Researcher: The target is a CopG family transcriptional regulator from Thermofilaceae, possibly just one domain of it. Where is the site?

Modeller: Mostly on its β-strands, which present hydrophobic side chains beside a stretch of backbone available for pairing. The structures and outcomes we discuss are all model predictions, with nothing measured in an assay.

Researcher: The target sequence is: MSTKARFGVSIDERLAQEIEKLVQATETNRSHIVNLALREFLNGKFHFMTPHTCEGVLILSYEPQMSDKIDHTLEDNKDMILSRLHIHSSEGKCIEVIYTRAQSERILELENGLQKSGCKTCKFVPCHS

The starting design, an 88-residue minibinder, is: GREVELRRVRVRIRVRPRRSERTLEEFAINLLFAIIPFARRNGYPRNTADAWINPDGSLLIIVTDADSGRRFVIFISPDGRVRVIRAQ

This is the structural model for those sequences.
Amino acid sequence: MSTKARFGVSIDERLAQEIEKLVQATETNRSHIVNLALREFLNGKFHFMTPHTCEGVLILSYEPQMSDKIDHTLEDNKDMILSRLHIHSSEGKCIEVIYTRAQSERILELENGLQKSGCKTCKFVPCHS
Amino acid sequence: GREVELRRVRVRIRVRPRRSERTLEEFAINLLFAIIPFARRNGYPRNTADAWINPDGSLLIIVTDADSGRRFVIFISPDGRVRVIRAQ
């Protein structure tokens, strides 16, 4: 059980509109949505703040013309990659899921490298127990 | 050697409903973790897979061993039947 903190923020207008759509669709409120988003963001940051051996899945989306750059980045890091699945899409978007195990710092560096290679989305879901 | 062999293996791989990118991502994760045990059983502990979803709903999946380059093919028919073909 926790108390609530209050502070003001400015939010990009497009994001605010998306939040309002979720409020209308899901019988919830703005505060609940913002708290969920912050928990997700902060969990990602705390995961990488303490060095440890980390196992999980990188989930990427990218346009097919970026495939060569994505592949080169993954090849440069193949020692940490256990399995890859590339779903080829006819709708101009590729999905790739990558099962990885490495020190958390290396996973963060790989995420950053994939974003520089042209990923539209790149996220990591830890799955260690 | 080289093997092209029709082998009927009934494995239930669920194809998730398609409503958004999130749904496709969930399908991709589920498919990856369905492939991993097949790859390990065939001696491919490190693997790369490529999948195509055909217009009739069938799936063609090529699984490549990262170390040797050996491959096998998984075909999943629209009704969910799985065939595994070794190209060794």

How do they meet?

Modeller: The binder's first helix lies across target V57, I59, L85, I87, I95, V97 and Y99. Its second strand pairs with the target backbone from L82 to H88.

Researcher: Every replacement is in the binder, and each step is compared with the working design, the best so far. We begin with V4E+I29L+S68T. Helix residue I29 rests on target I59, while loop residues V4 and S68 have no steady contact.

Modeller: This is predicted to be damaging. L29 lies against target V57 instead, and the loop positions still make no contact. The shift may matter, but the three effects cannot be separated.

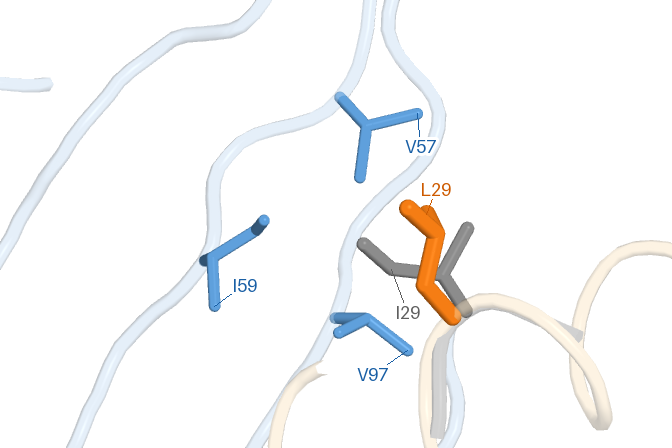
I29L near target V57, I59 and V97, with the old side chain gray, the new one orange and target residues blue. Each close-up shows one of several predicted models, with close polar atoms joined by dashes; a bond that most other predictions lack is treated as absent in the text.

Researcher: What about N30D+N42Q? Both are in the first helix, without steady target contacts.

Modeller: Predicted affinity increases, and this becomes the working design. Neither new residue engages the target. Binder E25, however, gives up target K123, takes over the salt bridge to K93 from binder E21, and settles against I95. The benefit seems indirect.

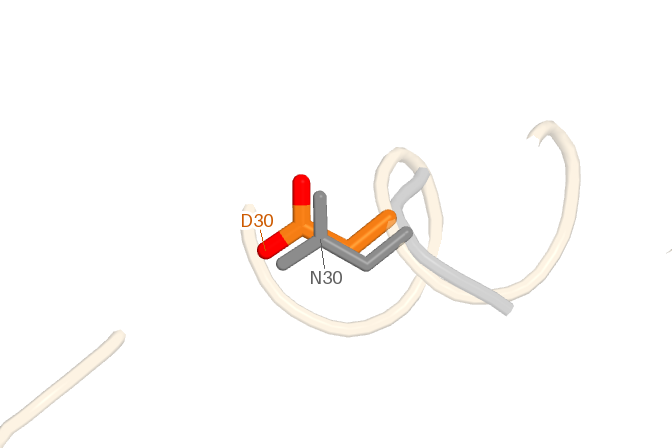
N30D, with no target residue near enough to draw.

Researcher: In W52N+I53V, both positions are on the pairing strand. W52 lies against target H88, and I53 against I87.

Modeller: That brings a large predicted loss. N52 only grazes H88, V53 lets go of I87, and the helix loses contacts with target I87, K93 and I95. The smaller side chains probably leave this end of the interface underfilled.

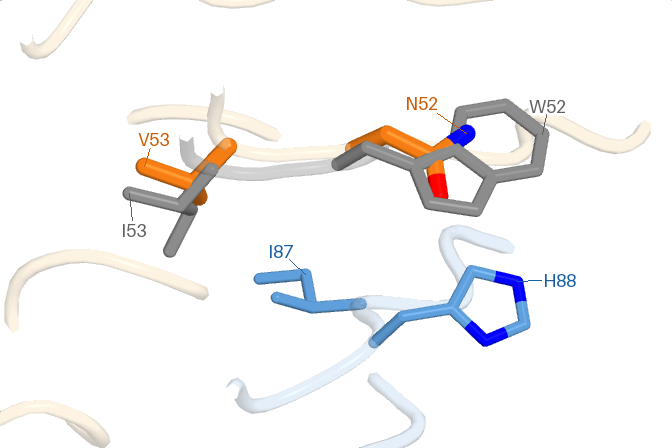
W52N and I53V beside target I87 and H88.

Researcher: And V15N+L32H? Loop residue V15 has no steady contact, while helix residue L32 covers target S83, R84, L85 and V97.

Modeller: The pair is predicted to be deleterious. N15 stays uninvolved. H32 adds target I98 and Y99 and hydrogen-bonds to S83, but binder I36 loses its packing on S83 and N47 its hydrogen bond there. A polar ring may suit this largely hydrophobic patch poorly, despite touching more of it.

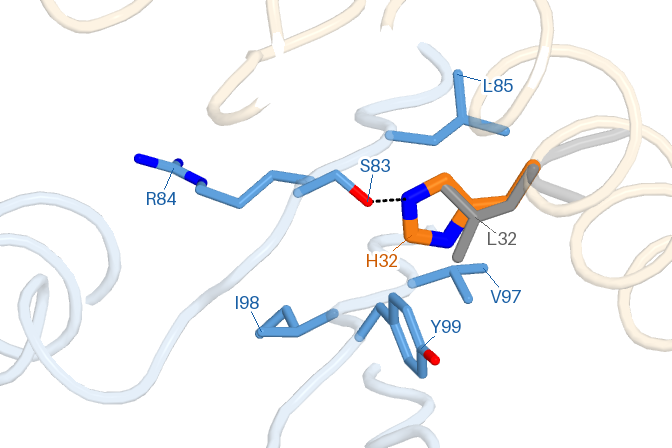
L32H among target S83, R84, L85, V97, I98 and Y99.

Researcher: R14M+F33M changes a loop arginine with no steady contact and a helix phenylalanine that sits on target V57 and Y99.

Modeller: It is inferior by the score. M14 makes no contact, and M33 merely brushes V57, although binder L32 gains target I98. A flexible methionine probably cannot supply the ring's broad packing surface.

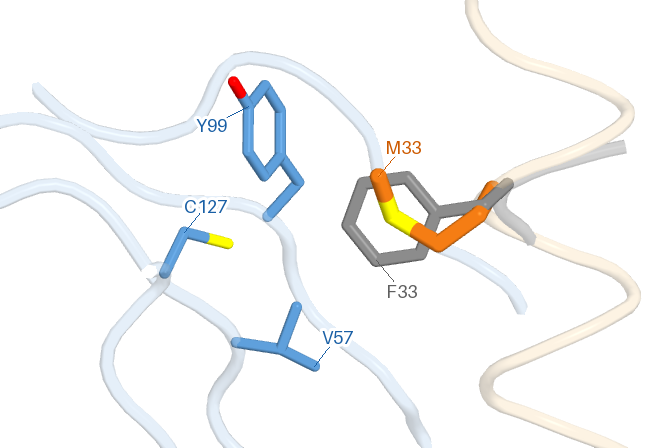
F33M with target V57, Y99 and C127.

Researcher: How does R14Y+I53V fare? Again, R14 has no steady partner and I53 contacts target I87.

Modeller: Predicted affinity decreases. Neither new residue holds the target. Binder A28 loses I87, and E25 leaves K93 and I95 for K123. Both valine variants show those losses, suggesting that isoleucine's extra carbon helps seat the neighbouring helix.

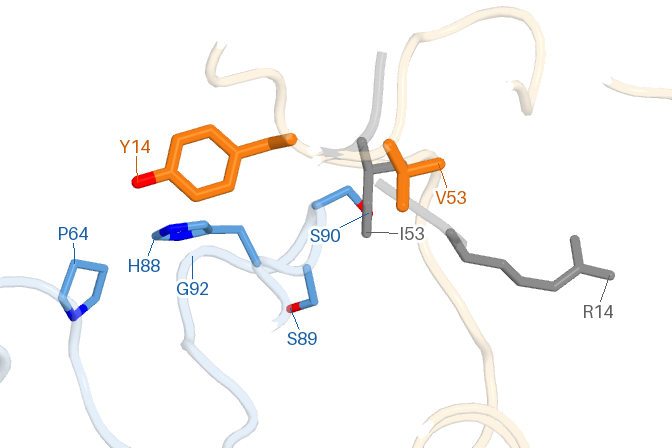
R14Y and I53V near target P64, H88, S89, S90 and G92, with the old binder overlaid on the new pose.

Researcher: L24F+F27L+I36V is all in the first helix. L24 touches target I95, F27 touches I87, and I36 touches S83 and Y99.

Modeller: It is predicted to be severely damaging. F24 reaches both I87 and I95, but L27 loses its contact and V36 keeps only Y99. Binder E25 and L32 shed contacts too. Moving the aromatic ring apparently fails to compensate for shrinking the other side chains.

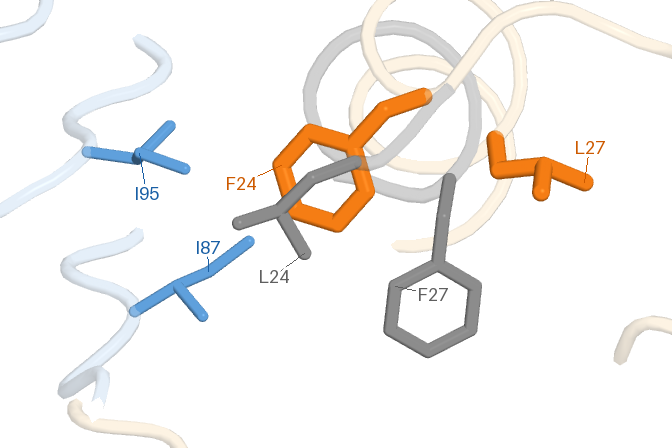
L24F and F27L by target I87 and I95.

Researcher: Then I13F+P37R. I13 is in a loop and P37 in the first helix, neither in steady contact with the target.

Modeller: A predicted gain, so both replacements join the working design. The new residues make no steady contact either, but binder L32 picks up target V57 and I35 picks up L85, while A28 loses its hold on I87. Proline lacks the amide hydrogen for helical bonding, so removing it may improve the helix, though F13 could also contribute.

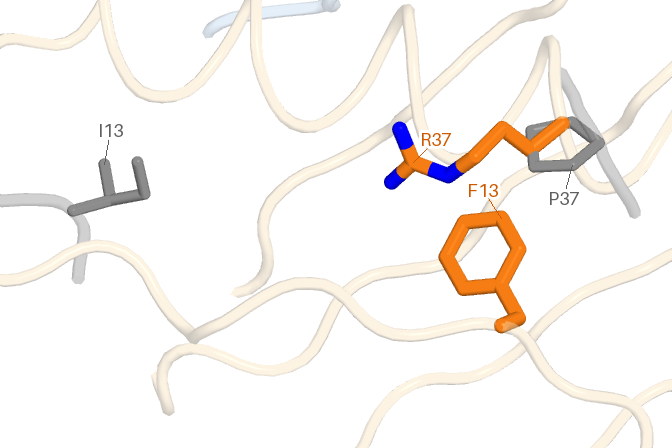
I13F and P37R, with the old binder overlaid on the new pose and no target residue close enough to show.

Researcher: What happens with V15R+I53L? V15 has no steady contact, and I53 still rests on target I87.

Modeller: Predicted affinity decreases sharply. R15 finds no partner, and L53 leaves I87 and just skims H88, while binder E25 gains a salt bridge to target K123. Leucine matches isoleucine in size, so shape may matter here too, although the arginine could share the blame.

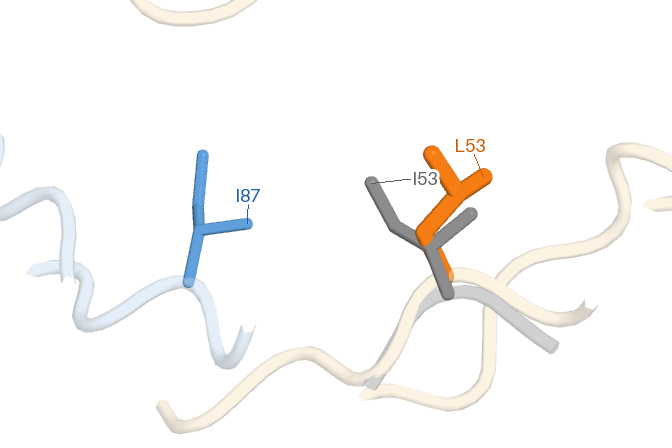
I53L next to target I87.

Researcher: In L24P+D50S, helix residue L24 contacts target I95, and strand residue D50 hydrogen-bonds and packs with H88.

Modeller: This is far inferior by the score. P24 loses I95, and S50 makes only glancing contact with L85, H86 and H88. Proline may distort the helix, and serine seems too short to replace the carboxylate's bond.

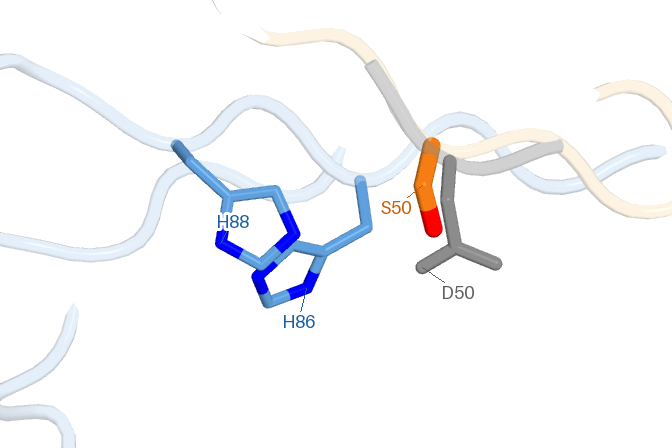
D50S alongside target H86 and H88.

Researcher: Consider I29L+L32F. I29 touches target I59, and L32 now spans V57, S83, L85, V97 and Y99.

Modeller: It is predicted to be neutral, and the working design stays. L29 keeps I59 this time. F32 trades V57 for R84 and I98, while binder E25 loses I59, and F33 and I36 lose Y99. The nonpolar ring seems to fit, at some cost to its neighbours.

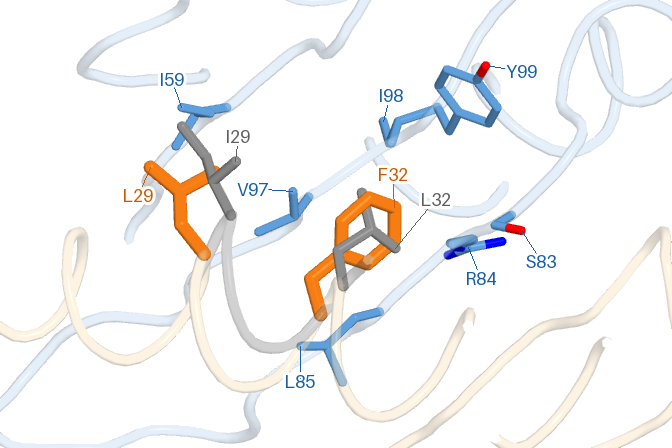
I29L and L32F amid target I59, S83, R84, L85, V97, I98 and Y99.

Researcher: And A28H+R40P, both in the first helix? A28 lightly touches target L85, I87, I95 and V97, and R40 grazes Y99.

Modeller: The predicted loss is large, and the binder can no longer be placed reliably, so new contacts are unknown. Histidine may crowd a tight hydrophobic space, proline may disrupt the helix, or both.

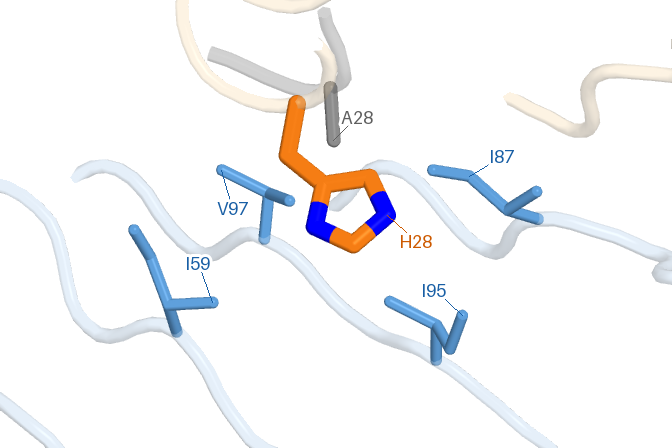
A28H with target I59, I87, I95 and V97.

Researcher: L32W+A51N changes the leucine lying on target V57, S83, L85, V97 and Y99, plus a strand alanine whose backbone bonds to H86 and H88.

Modeller: This is predicted to be highly deleterious, again with no trustworthy binding arrangement. Tryptophan might exceed the room that accommodated phenylalanine, or asparagine might disturb the strand pairing.

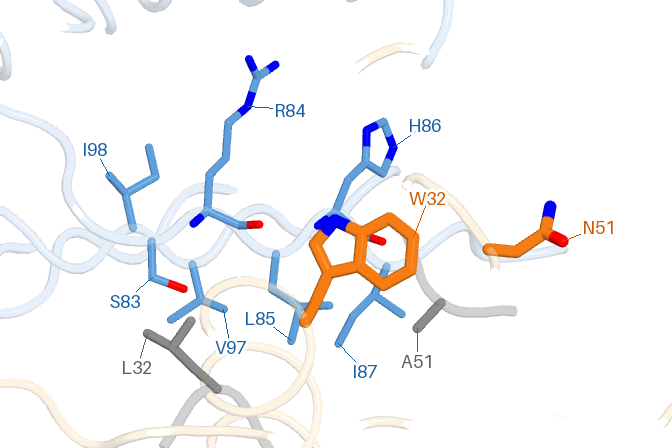
L32W and A51N, overlaid on the earlier design's pose, near target S83, R84, L85, H86, I87, V97 and I98.

Researcher: What of A28M+N47S? A28 has its light contacts with target L85, I87, I95 and V97. N47, on the pairing strand, makes backbone bonds with L82 and R84 and a hydrogen bond to S83.

Modeller: Predicted affinity decreases. M28 presses on I87 and V97, while S47 bonds to S83 and R84 but loses L82. Binder L24 and L32 lose I95 and S83 respectively, as E25 gains K123 and I29 gains V57. Methionine may displace the helix, and serine may loosen the strand.

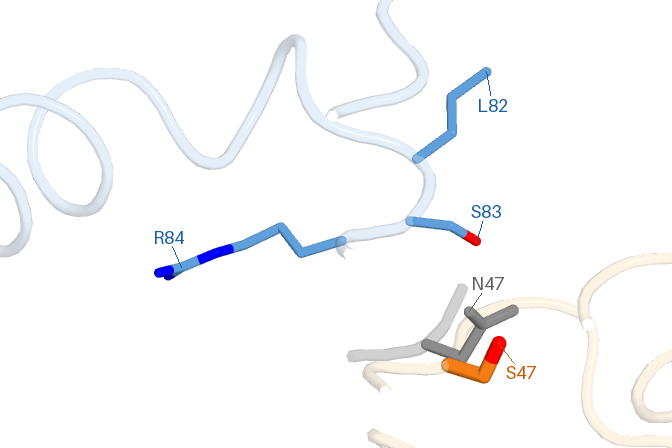
N47S facing target L82, S83 and R84.

Researcher: Now I29V+Y44W+R70E. I29 contacts target I59, whereas Y44, in a loop, and R70, in the fourth strand, have no steady contacts.

Modeller: The set is predicted to be advantageous and enters the working design. V29 keeps I59, binder A28 now packs against V97, and W44 and E70 make no steady contact. A smaller residue at 29 may let the helix settle closer, but no replacement can be credited alone.

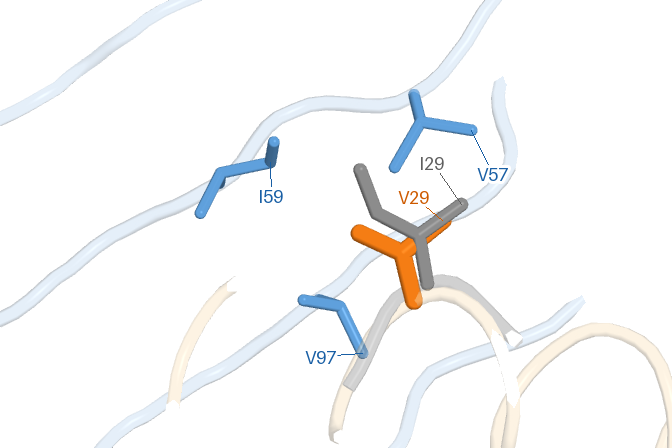
I29V near target V57, I59 and V97.

Researcher: How about A49V+W52G on the pairing strand? A49 bonds to the backbone of target R84 and H86 and touches L85, and W52 lies on H88.

Modeller: A large predicted loss follows. V49 preserves those contacts, but G52 hardly reaches H88. Binder A28 loses V97, and L32 loses V57 and S83. Both variants lacking W52 fare much worse, which suggests its ring matters, though neither changes it alone.

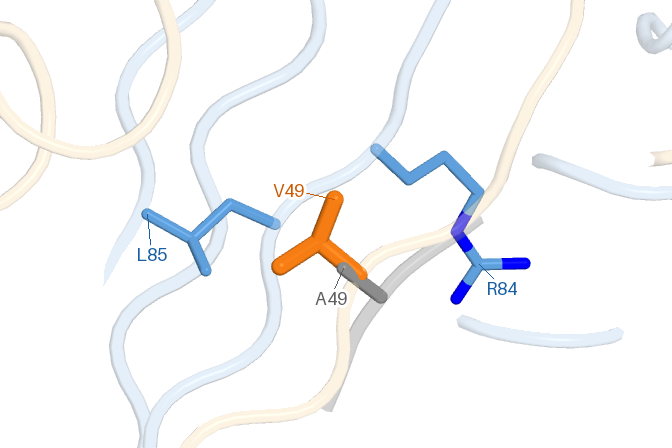
A49V against target R84 and L85.

Researcher: Which design is best overall?

Modeller: The one carrying I13F+I29V+N30D+P37R+N42Q+Y44W+R70E. It is far superior to the start by the score, with a confidently predicted interface. Its sequence is: GREVELRRVRVRFRVRPRRSERTLEEFAVDLLFAIIRFARRQGWPRNTADAWINPDGSLLIIVTDADSGERFVIFISPDGRVRVIRAQ

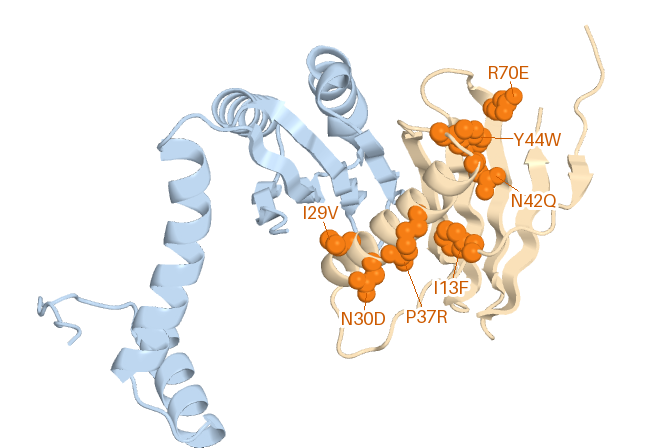
The whole final complex, with the target pale blue, the binder pale orange and side chains that differ from the start as orange spheres.

Researcher: So what does this target want from a binder?

Modeller: The predictions favor a paired strand beside a closely fitted hydrophobic helix, though individual preferences are inferred from combined replacements. On the strand, binder N47, A49 and A51 bond to the target backbone from L82 to H88. Target H88 appears to want both a hydrogen-bonding carboxylate, D50, and a broad ring, W52, while I87 is best met by isoleucine at 53.

On the helix, the predictions favor leucine at 24 against target I95, a small alanine at 28 over V97, and a compact aliphatic residue at 29 on I59. Position 32 suits leucine, with phenylalanine tolerated, and F33 and I36 cover target Y99. At the rim, binder E25 and R18 form salt bridges with target K93 and E91.

The predictions argue against shrinking residues 52 and 53, adding bulk at 28, placing histidine or tryptophan at 32, and putting proline in the helix. Positions outside the interface deserve attention too, since every predicted gain includes replacements there.